# Side-chain preferences of a minibinder against a plastocyanin-like domain

The starting design is a 63-residue minibinder with three helices, set against a plastocyanin-like domain-containing protein from Burkholderiales. All structures and outcomes here come from a predictive model, and none has been tested experimentally.

Target sequence: MPAMASKPQGQTMPTPADPGNPASVGGPGAASAVSQTIRILADDKMRFSPDVVHVKPGETVRIVVVNQGQMRHELTIGVQSELVEHAKMMAAMPDMPNGEEPNMVAVAPQGRGELIWRFGQPGTVPFACTMPGHMQAGMIGRFIVD

Starting binder sequence: QRYFRNEGEFRAFVRAFRRFLRRNFGDVFDGFSDELLFALFRYSVGYDRKFREFAREYFRRHQ

Modelled complex:
Amino acid sequence: MPAMASKPQGQTMPTPADPGNPASVGGPGAASAVSQTIRILADDKMRFSPDVVHVKPGETVRIVVVNQGQMRHELTIGVQSELVEHAKMMAAMPDMPNGEEPNMVAVAPQGRGELIWRFGQPGTVPFACTMPGHMQAGMIGRFIVD
Amino acid sequence: QRYFRNEGEFRAFVRAFRRFLRRNFGDVFDGFSDELLFALFRYSVGYDRKFREFAREYFRRHQ
């Protein structure tokens, strides 16, 4: 018997990647591979705008963060559990130097910065400001890779 | 070097800091514990002039 075409499975598409798996959030991207540039605003009401951004699987995005406030802010991409633990660490050691990490951009008051990120499989990729108190005040967002 | 000699001095500082936060940033931090607010203060004073000015004035008046 010839093989029958598979029945379409509308809601059985691969599930979003587990946010606790580092590979699921992507990684640093090359500037030469950037396919779009997006702007995310940070403010002293502890908000990112937009706080939900759609990107395509495999896409490399230039993320420009514009700080409209008077406080220093960060945008850090990572698995949810790592973002929470980093925020706890910063709250416990508030004299810790500003880290320069490939998954984070720090933005001075009224300044801007950028992060170039390559997204992977479909799923949700969290981001947050991990300055002590900011994530807890709701300074969070997510990329939807779809 | 510790910031405060006792619990009472710490709580008095946090009360003043809450007023500063409310004046400058509204209510976004109202539900925070004193300990989280102090962590916010310690980090922000390294980066933000308004926080340094608040700290300078507070400790000048209370030292």

Phe25, in the binder's first helix, rests against target Asp44 and Met71. In the following loop, Val28 meets target Lys45 and Met46, Phe29 meets Met46 and Met71, and Phe32 lies on Gly133, Gln136 and Ala137.

The second helix places Leu36 against target Gly133 and Gln136, and Ala39 against Ala91. Further along, binder Arg42 touches target Pro94 and forms a salt bridge with Asp95, binder Tyr43 sits among Met90, Pro94, Met131 and Pro132, and binder Tyr47 leans on Arg72. Phe51, in the third helix, also reaches target Met71.

Each candidate carries one substitution in the binder and is compared with the baseline, the best design up to that point.

## The surfaces around target Gly133 and Met71

The first candidate, L36Y, is predicted to bind more weakly than the starting design. Leu36 lies near the beginning of the second helix, against target Gly133 and Gln136. With tyrosine there, the model cannot place the binder reliably. Glycine has no side chain, so a partner can approach its backbone closely, and a long, rigid aromatic ring may be too much for the space that leucine fills. Leu36 stays.

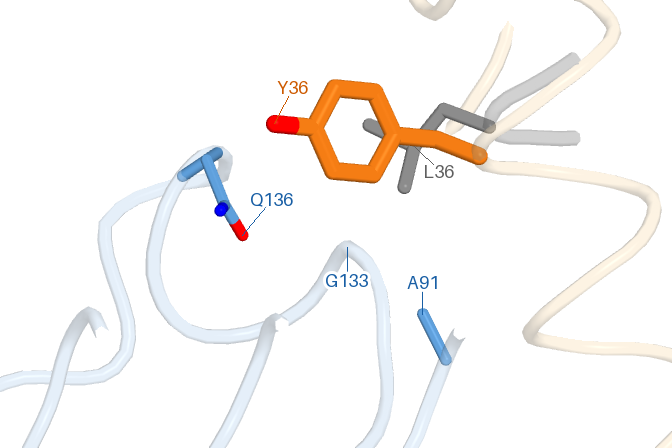
L36Y is shown near target Ala91, Gly133 and Gln136, with the old side chain in gray, the new one in orange and target residues in blue. Here and below, any dashes link polar atoms that lie close in one sampled model; the text counts only contacts that most of the models share.

F25E is strongly disfavored by the calculation. The Phe25 ring in the first helix covers target Asp44 and Met71, whereas the glutamate candidate has no dependable bound arrangement. The substitution removes a broad nonpolar partner for the methionine and brings a negative charge near the aspartate. Either effect could contribute, and the baseline is unchanged.

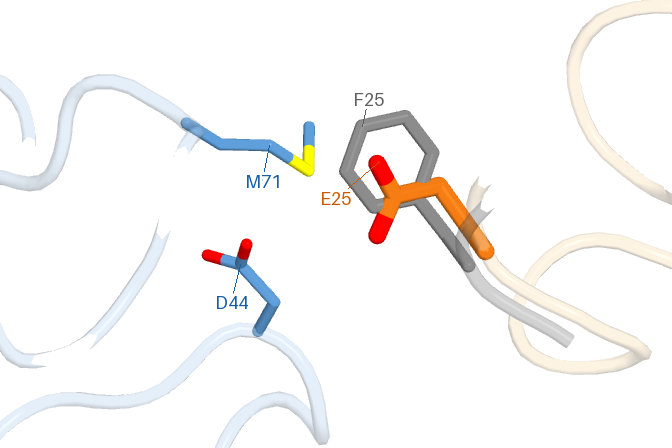
The F25E substitution is drawn beside target Asp44 and Met71.

With D48Y, the binder is less likely to bind, by the model. Asp48 sits in the loop between the second and third helices and only grazes target Gln70 and Met71. Tyrosine might in principle add surface against that methionine, but the resulting complex is too uncertain to interpret. The faint original contacts explain little, although a short aspartate can help shape a turn in ways an aromatic residue cannot. Aspartate is retained.

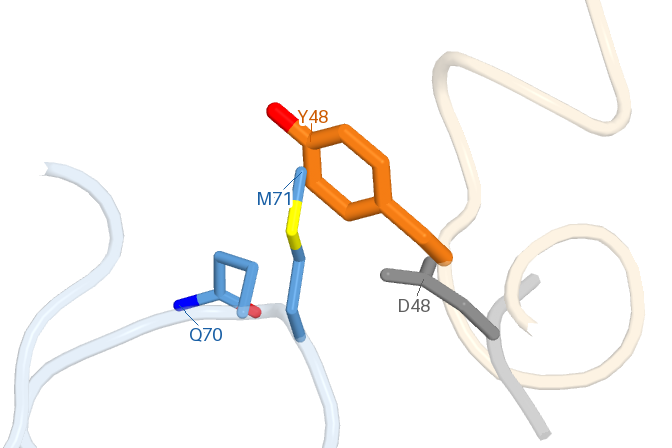
Target Gln70 and Met71 appear alongside the D48Y substitution.

The F32M candidate is predicted to bind more tightly. In the loop before the second helix, Met32 touches the same target residues that Phe32 did: Gly133, Gln136 and Ala137. The difference appears nearby, where binder Leu36, Ala39 and Leu40 all gain contact with target Pro132. Methionine is still hydrophobic but is slimmer and more flexible than phenylalanine, which plausibly lets the second helix settle closer to the proline. F32M is carried forward as the new baseline.

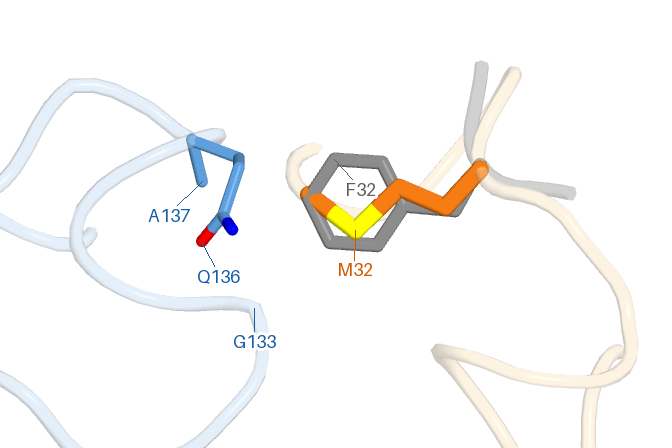
F32M is shown against target Gly133, Gln136 and Ala137.

## The flank at target Arg72 and the binder's first helix

Y47S is predicted to bind far worse than this baseline. Tyr47, at the end of the second helix, lies against target Arg72, and with serine the binder's placement becomes uncertain. An aromatic ring offers a broad surface to both the aliphatic stem and the charged tip of an arginine. Serine keeps a hydroxyl group but has little of tyrosine's reach or area, which probably accounts for the loss. Tyr47 remains.

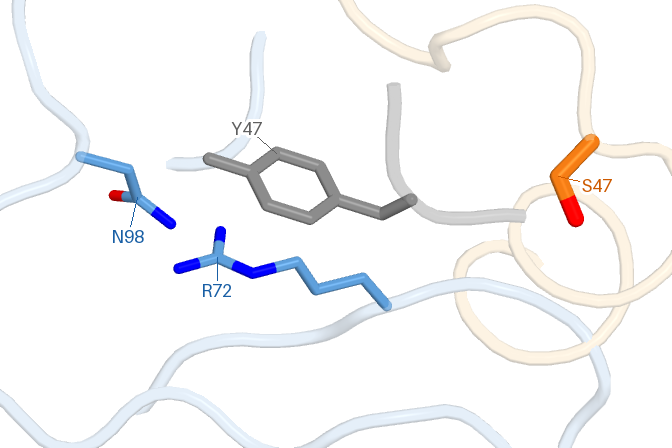
Y47S is shown near target Arg72 and Asn98, with the variant laid onto the earlier design's pose.

The calculation disfavors F17Y. Neither phenylalanine nor tyrosine at this first-helix position makes lasting contact with the target. Elsewhere, binder Tyr43 gains a hydrogen bond to target Arg72 and contact with Met131, while binder Ala39 loses contact with Pro132. These mixed changes do not clearly explain the outcome. The added hydroxyl may disturb the binder's own packing and so shift the second helix indirectly. The substitution is not kept.

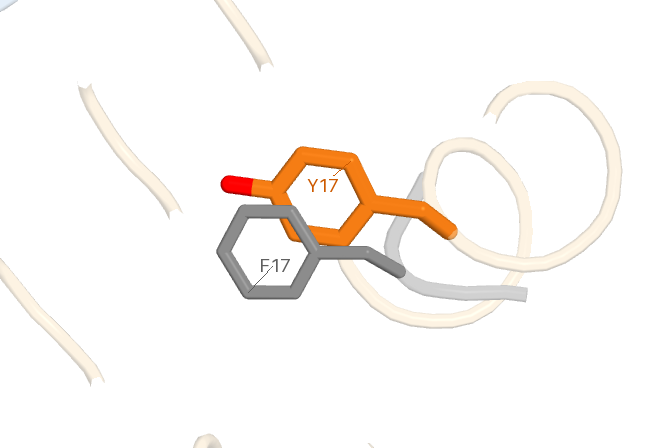
F17Y is shown on the binder, with no target residue close enough to be drawn.

D48Q proves far inferior by the score. In the baseline containing Met32, the loop residue Asp48 is more engaged than it was at the start: it rests on target Met71 and hydrogen-bonds to the backbone of Arg72. The glutamine candidate yields no trustworthy complex. Glutamine can form hydrogen bonds too, but it is longer and uncharged. Taken with D48Y, the result suggests that this loop suits a short acidic side chain, and Asp48 is left in place.

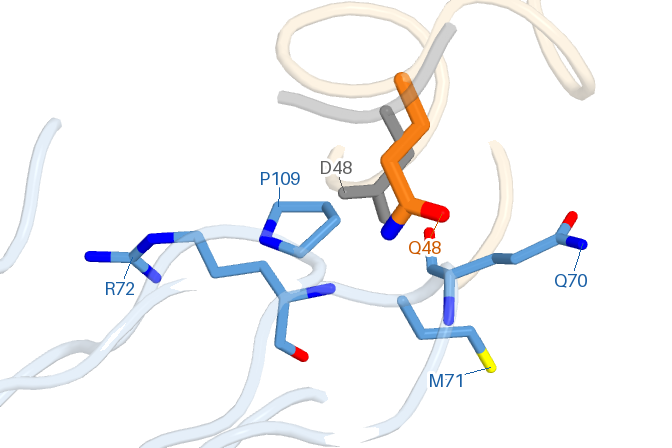
The D48Q substitution is drawn with target Gln70, Met71, Arg72 and Pro109.

## The second helix along target Met90 to Asn98 and Pro132

L36F makes the binder much less likely to bind, by the model. Leu36 now contacts target Pro132 as well as Gly133 and Gln136, and replacing it with phenylalanine leaves the docking unresolved. Phenylalanine lacks the hydroxyl of the tyrosine tried earlier, so polarity alone cannot explain both results. The bulk and flat shape of the ring are the more likely shared cause. The baseline keeps its leucine.

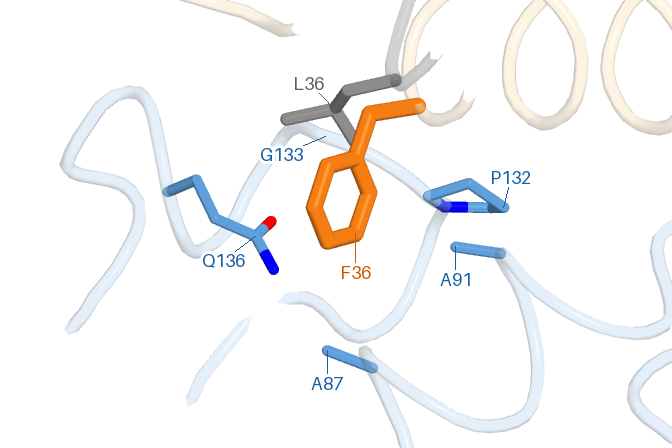
L36F appears among target Ala87, Ala91, Pro132, Gly133 and Gln136.

G46R is favored by the calculation. Gly46, late in the second helix, has no persistent contact with the target. Arginine reaches across to a target loop, where it hydrogen-bonds to the backbone of Pro94, Asp95 and Met96 and lies against Asp95. Its guanidinium group is well suited to exposed backbone carbonyls, and its positive charge complements the nearby aspartate. Replacing glycine may also steady the helix. Arg46 joins Met32 in the baseline.

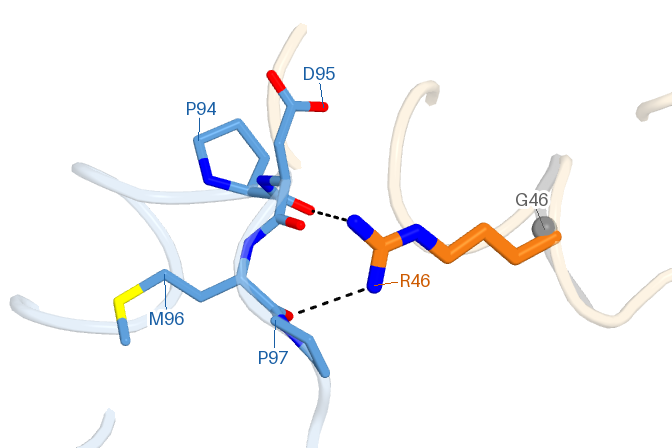
G46R is shown next to target Pro94, Asp95, Met96 and Pro97.

The Y43W candidate is predicted to bind better than the baseline with Met32 and Arg46. In that baseline, Tyr43 of the second helix contacts target Met90, Pro94 and Pro132 and hydrogen-bonds to the backbone of Met93. Tryptophan keeps those nonpolar contacts, extends them to Met96 and Met131, and hydrogen-bonds to the backbone of Met90 instead. Binder Tyr47 also gains contact with target Asn98 and Met131. The larger indole ring seems to fill this methionine- and proline-lined hollow more completely while still offering a hydrogen-bond donor. Y43W is adopted.

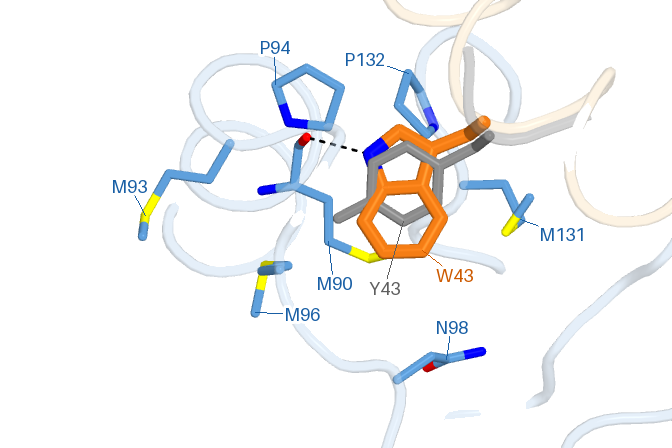
Y43W is drawn among target Met90, Met93, Pro94, Met96, Asn98, Met131 and Pro132.

For A39N, the model predicts weaker binding. Ala39, one helical turn before Trp43, fits against target Ala91 and Pro132. Asparagine keeps the Ala91 contact, adds a hydrogen bond to that residue's backbone and touches Pro94, but it gives up Pro132. Binder Trp43 also loses contact with target Met131. The new hydrogen bond apparently does not repay the cost of putting a larger, polar group in a close nonpolar space. Ala39 is retained.

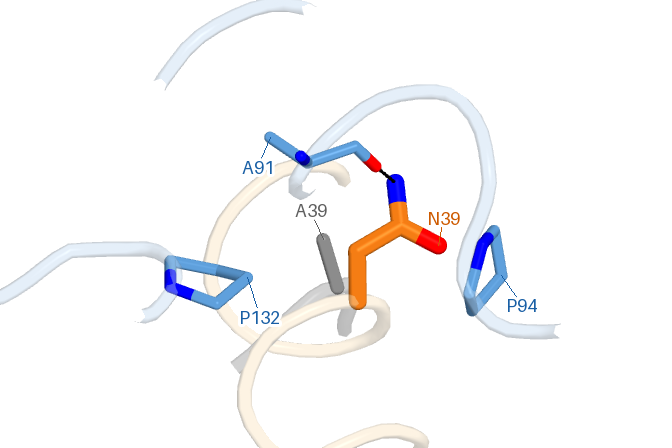
The A39N substitution is shown with target Ala91, Pro94 and Pro132.

R46K leaves predicted binding essentially unchanged. In the current baseline, Arg46 hydrogen-bonds to the backbone of target Pro94 and Met96, and lysine keeps only the bond to Pro94. The contacts of binder Trp43 with target Met131 and of binder Tyr47 with Asn98 also disappear, so these are evidently not decisive here. A long, positively charged donor appears sufficient at this position. With no gain from the exchange, the baseline keeps arginine.

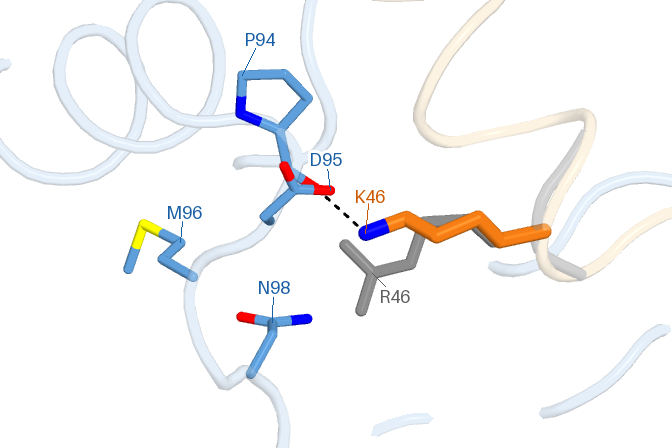
R46K is shown beside target Pro94, Asp95, Met96 and Asn98.

## The rim of the interface, from target Asp44 to Asn98

F25K is predicted to bind far more weakly. Phe25 still covers target Asp44 and Met71, and the lysine candidate cannot be docked with any certainty. Lysine could in principle pair with the aspartate, yet it fares very poorly, as glutamate did. Because both charges are strongly disfavored, loss of the nonpolar ring against Met71 is a better explanation than charge repulsion. Phe25 stays in the baseline.

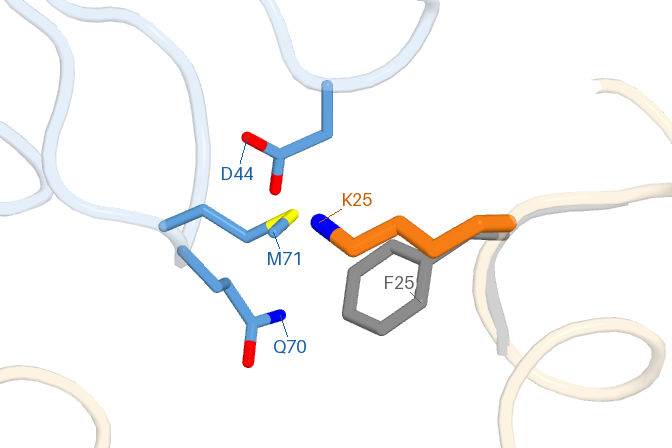
F25K is drawn near target Asp44, Gln70 and Met71, with the variant laid onto the earlier design's pose.

L36F, now made in the baseline containing Trp43 and Arg46, is again strongly disfavored by the calculation. This time the complex can be interpreted. Phe36 keeps leucine's contacts with target Pro132, Gly133 and Gln136 and adds Ala91. Further along the helix, however, binder Ala39 loses target Pro132, Trp43 loses Met131 and Tyr47 loses Asn98. The ring may act as a wedge that shifts the helix, although the contact losses alone do not account for the size of the drop. Leucine is kept.

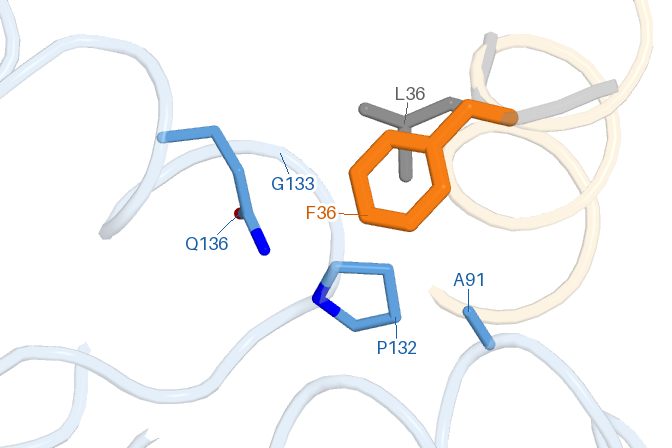
L36F is shown against target Ala91, Pro132, Gly133 and Gln136.

The Y47L candidate is inferior by the score. Tyr47 now contacts target Arg72, Asn98 and Met131 and hydrogen-bonds to Asn98. Leucine preserves the Arg72 and Met131 contacts but loses both interactions with Asn98. Elsewhere, binder Arg46 gains contact with target Asp95, and binder Phe29 loses Ala137. The penalty is milder than it was for serine, albeit against a different baseline. This suggests that nonpolar bulk does part of the job and that tyrosine's ring and hydroxyl add to it. Tyr47 remains.

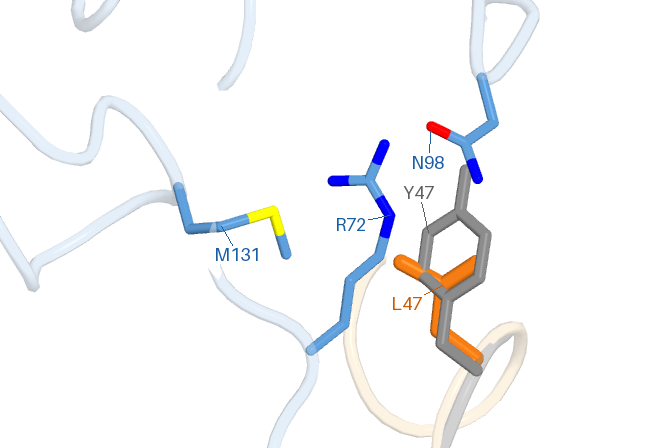
The Y47L substitution appears with target Arg72, Asn98 and Met131.

With V28F, the binder is predicted to bind much worse. Val28, in the loop after the first helix, nestles against target Lys45 and Met46, whereas the phenylalanine candidate has no well-defined position on the target. Both side chains are hydrophobic, so size or shape is the probable cause: the ring may crowd the target or distort the binder's loop. The substitution is discarded.

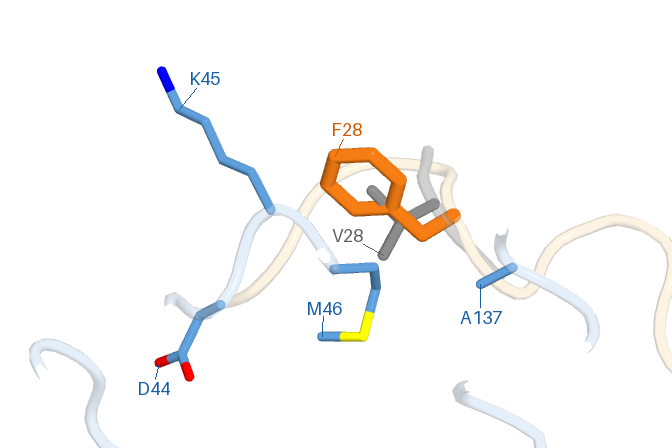
V28F is drawn near target Asp44, Lys45, Met46 and Ala137.

## The resulting complex and the target's preferences

The best design overall carries F32M, G46R and Y43W. It is predicted to bind far better than the starting design, and the model is confident in its interface.

Final binder sequence: QRYFRNEGEFRAFVRAFRRFLRRNFGDVFDGMSDELLFALFRWSVRYDRKFREFAREYFRRHQ

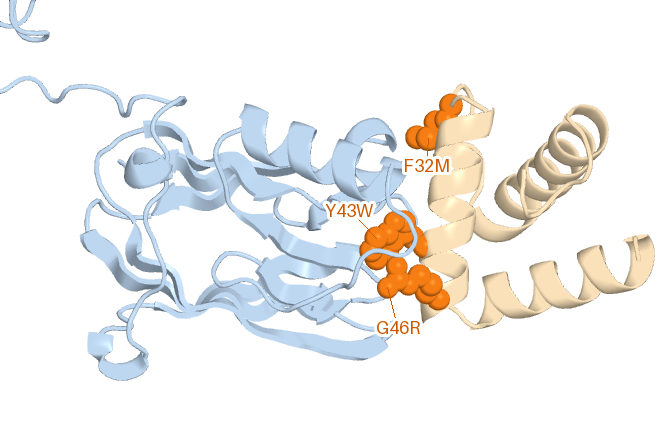
The whole final complex is shown with the target in pale blue, the binder in pale orange and the side chains that differ from the start as orange spheres.

The predictions favor a largely nonpolar interface with side chains matched to the available space. Large aromatics suit three binder positions: tryptophan at 43 in the hollow formed by target Met90, Pro94, Met96, Met131 and Pro132; tyrosine at 47 against Arg72, Asn98 and Met131; and phenylalanine at 25 over Asp44 and Met71. Leaner hydrophobic residues suit the close approaches, with valine at 28 against target Lys45 and Met46, methionine at 32 and leucine at 36 along Gly133 and Gln136, and alanine at 39 against Ala91 and Pro132. Binder Phe29, Leu40, Arg42 and Phe51 also contribute contacts, but their preferences are untested.

The favored polar residues reach the target's backbone. Arginine or lysine at binder position 46 engages the loop around target Pro94, and aspartate at 48 engages Arg72.

The calculations argue against aromatic rings at binder positions 28 and 36, either charge at 25, asparagine at 39, smaller side chains at 47, longer neutral ones at 48 and an added hydroxyl at 17. On this surface, a new contact or hydrogen bond appears to help only when it leaves the second helix well seated against the target.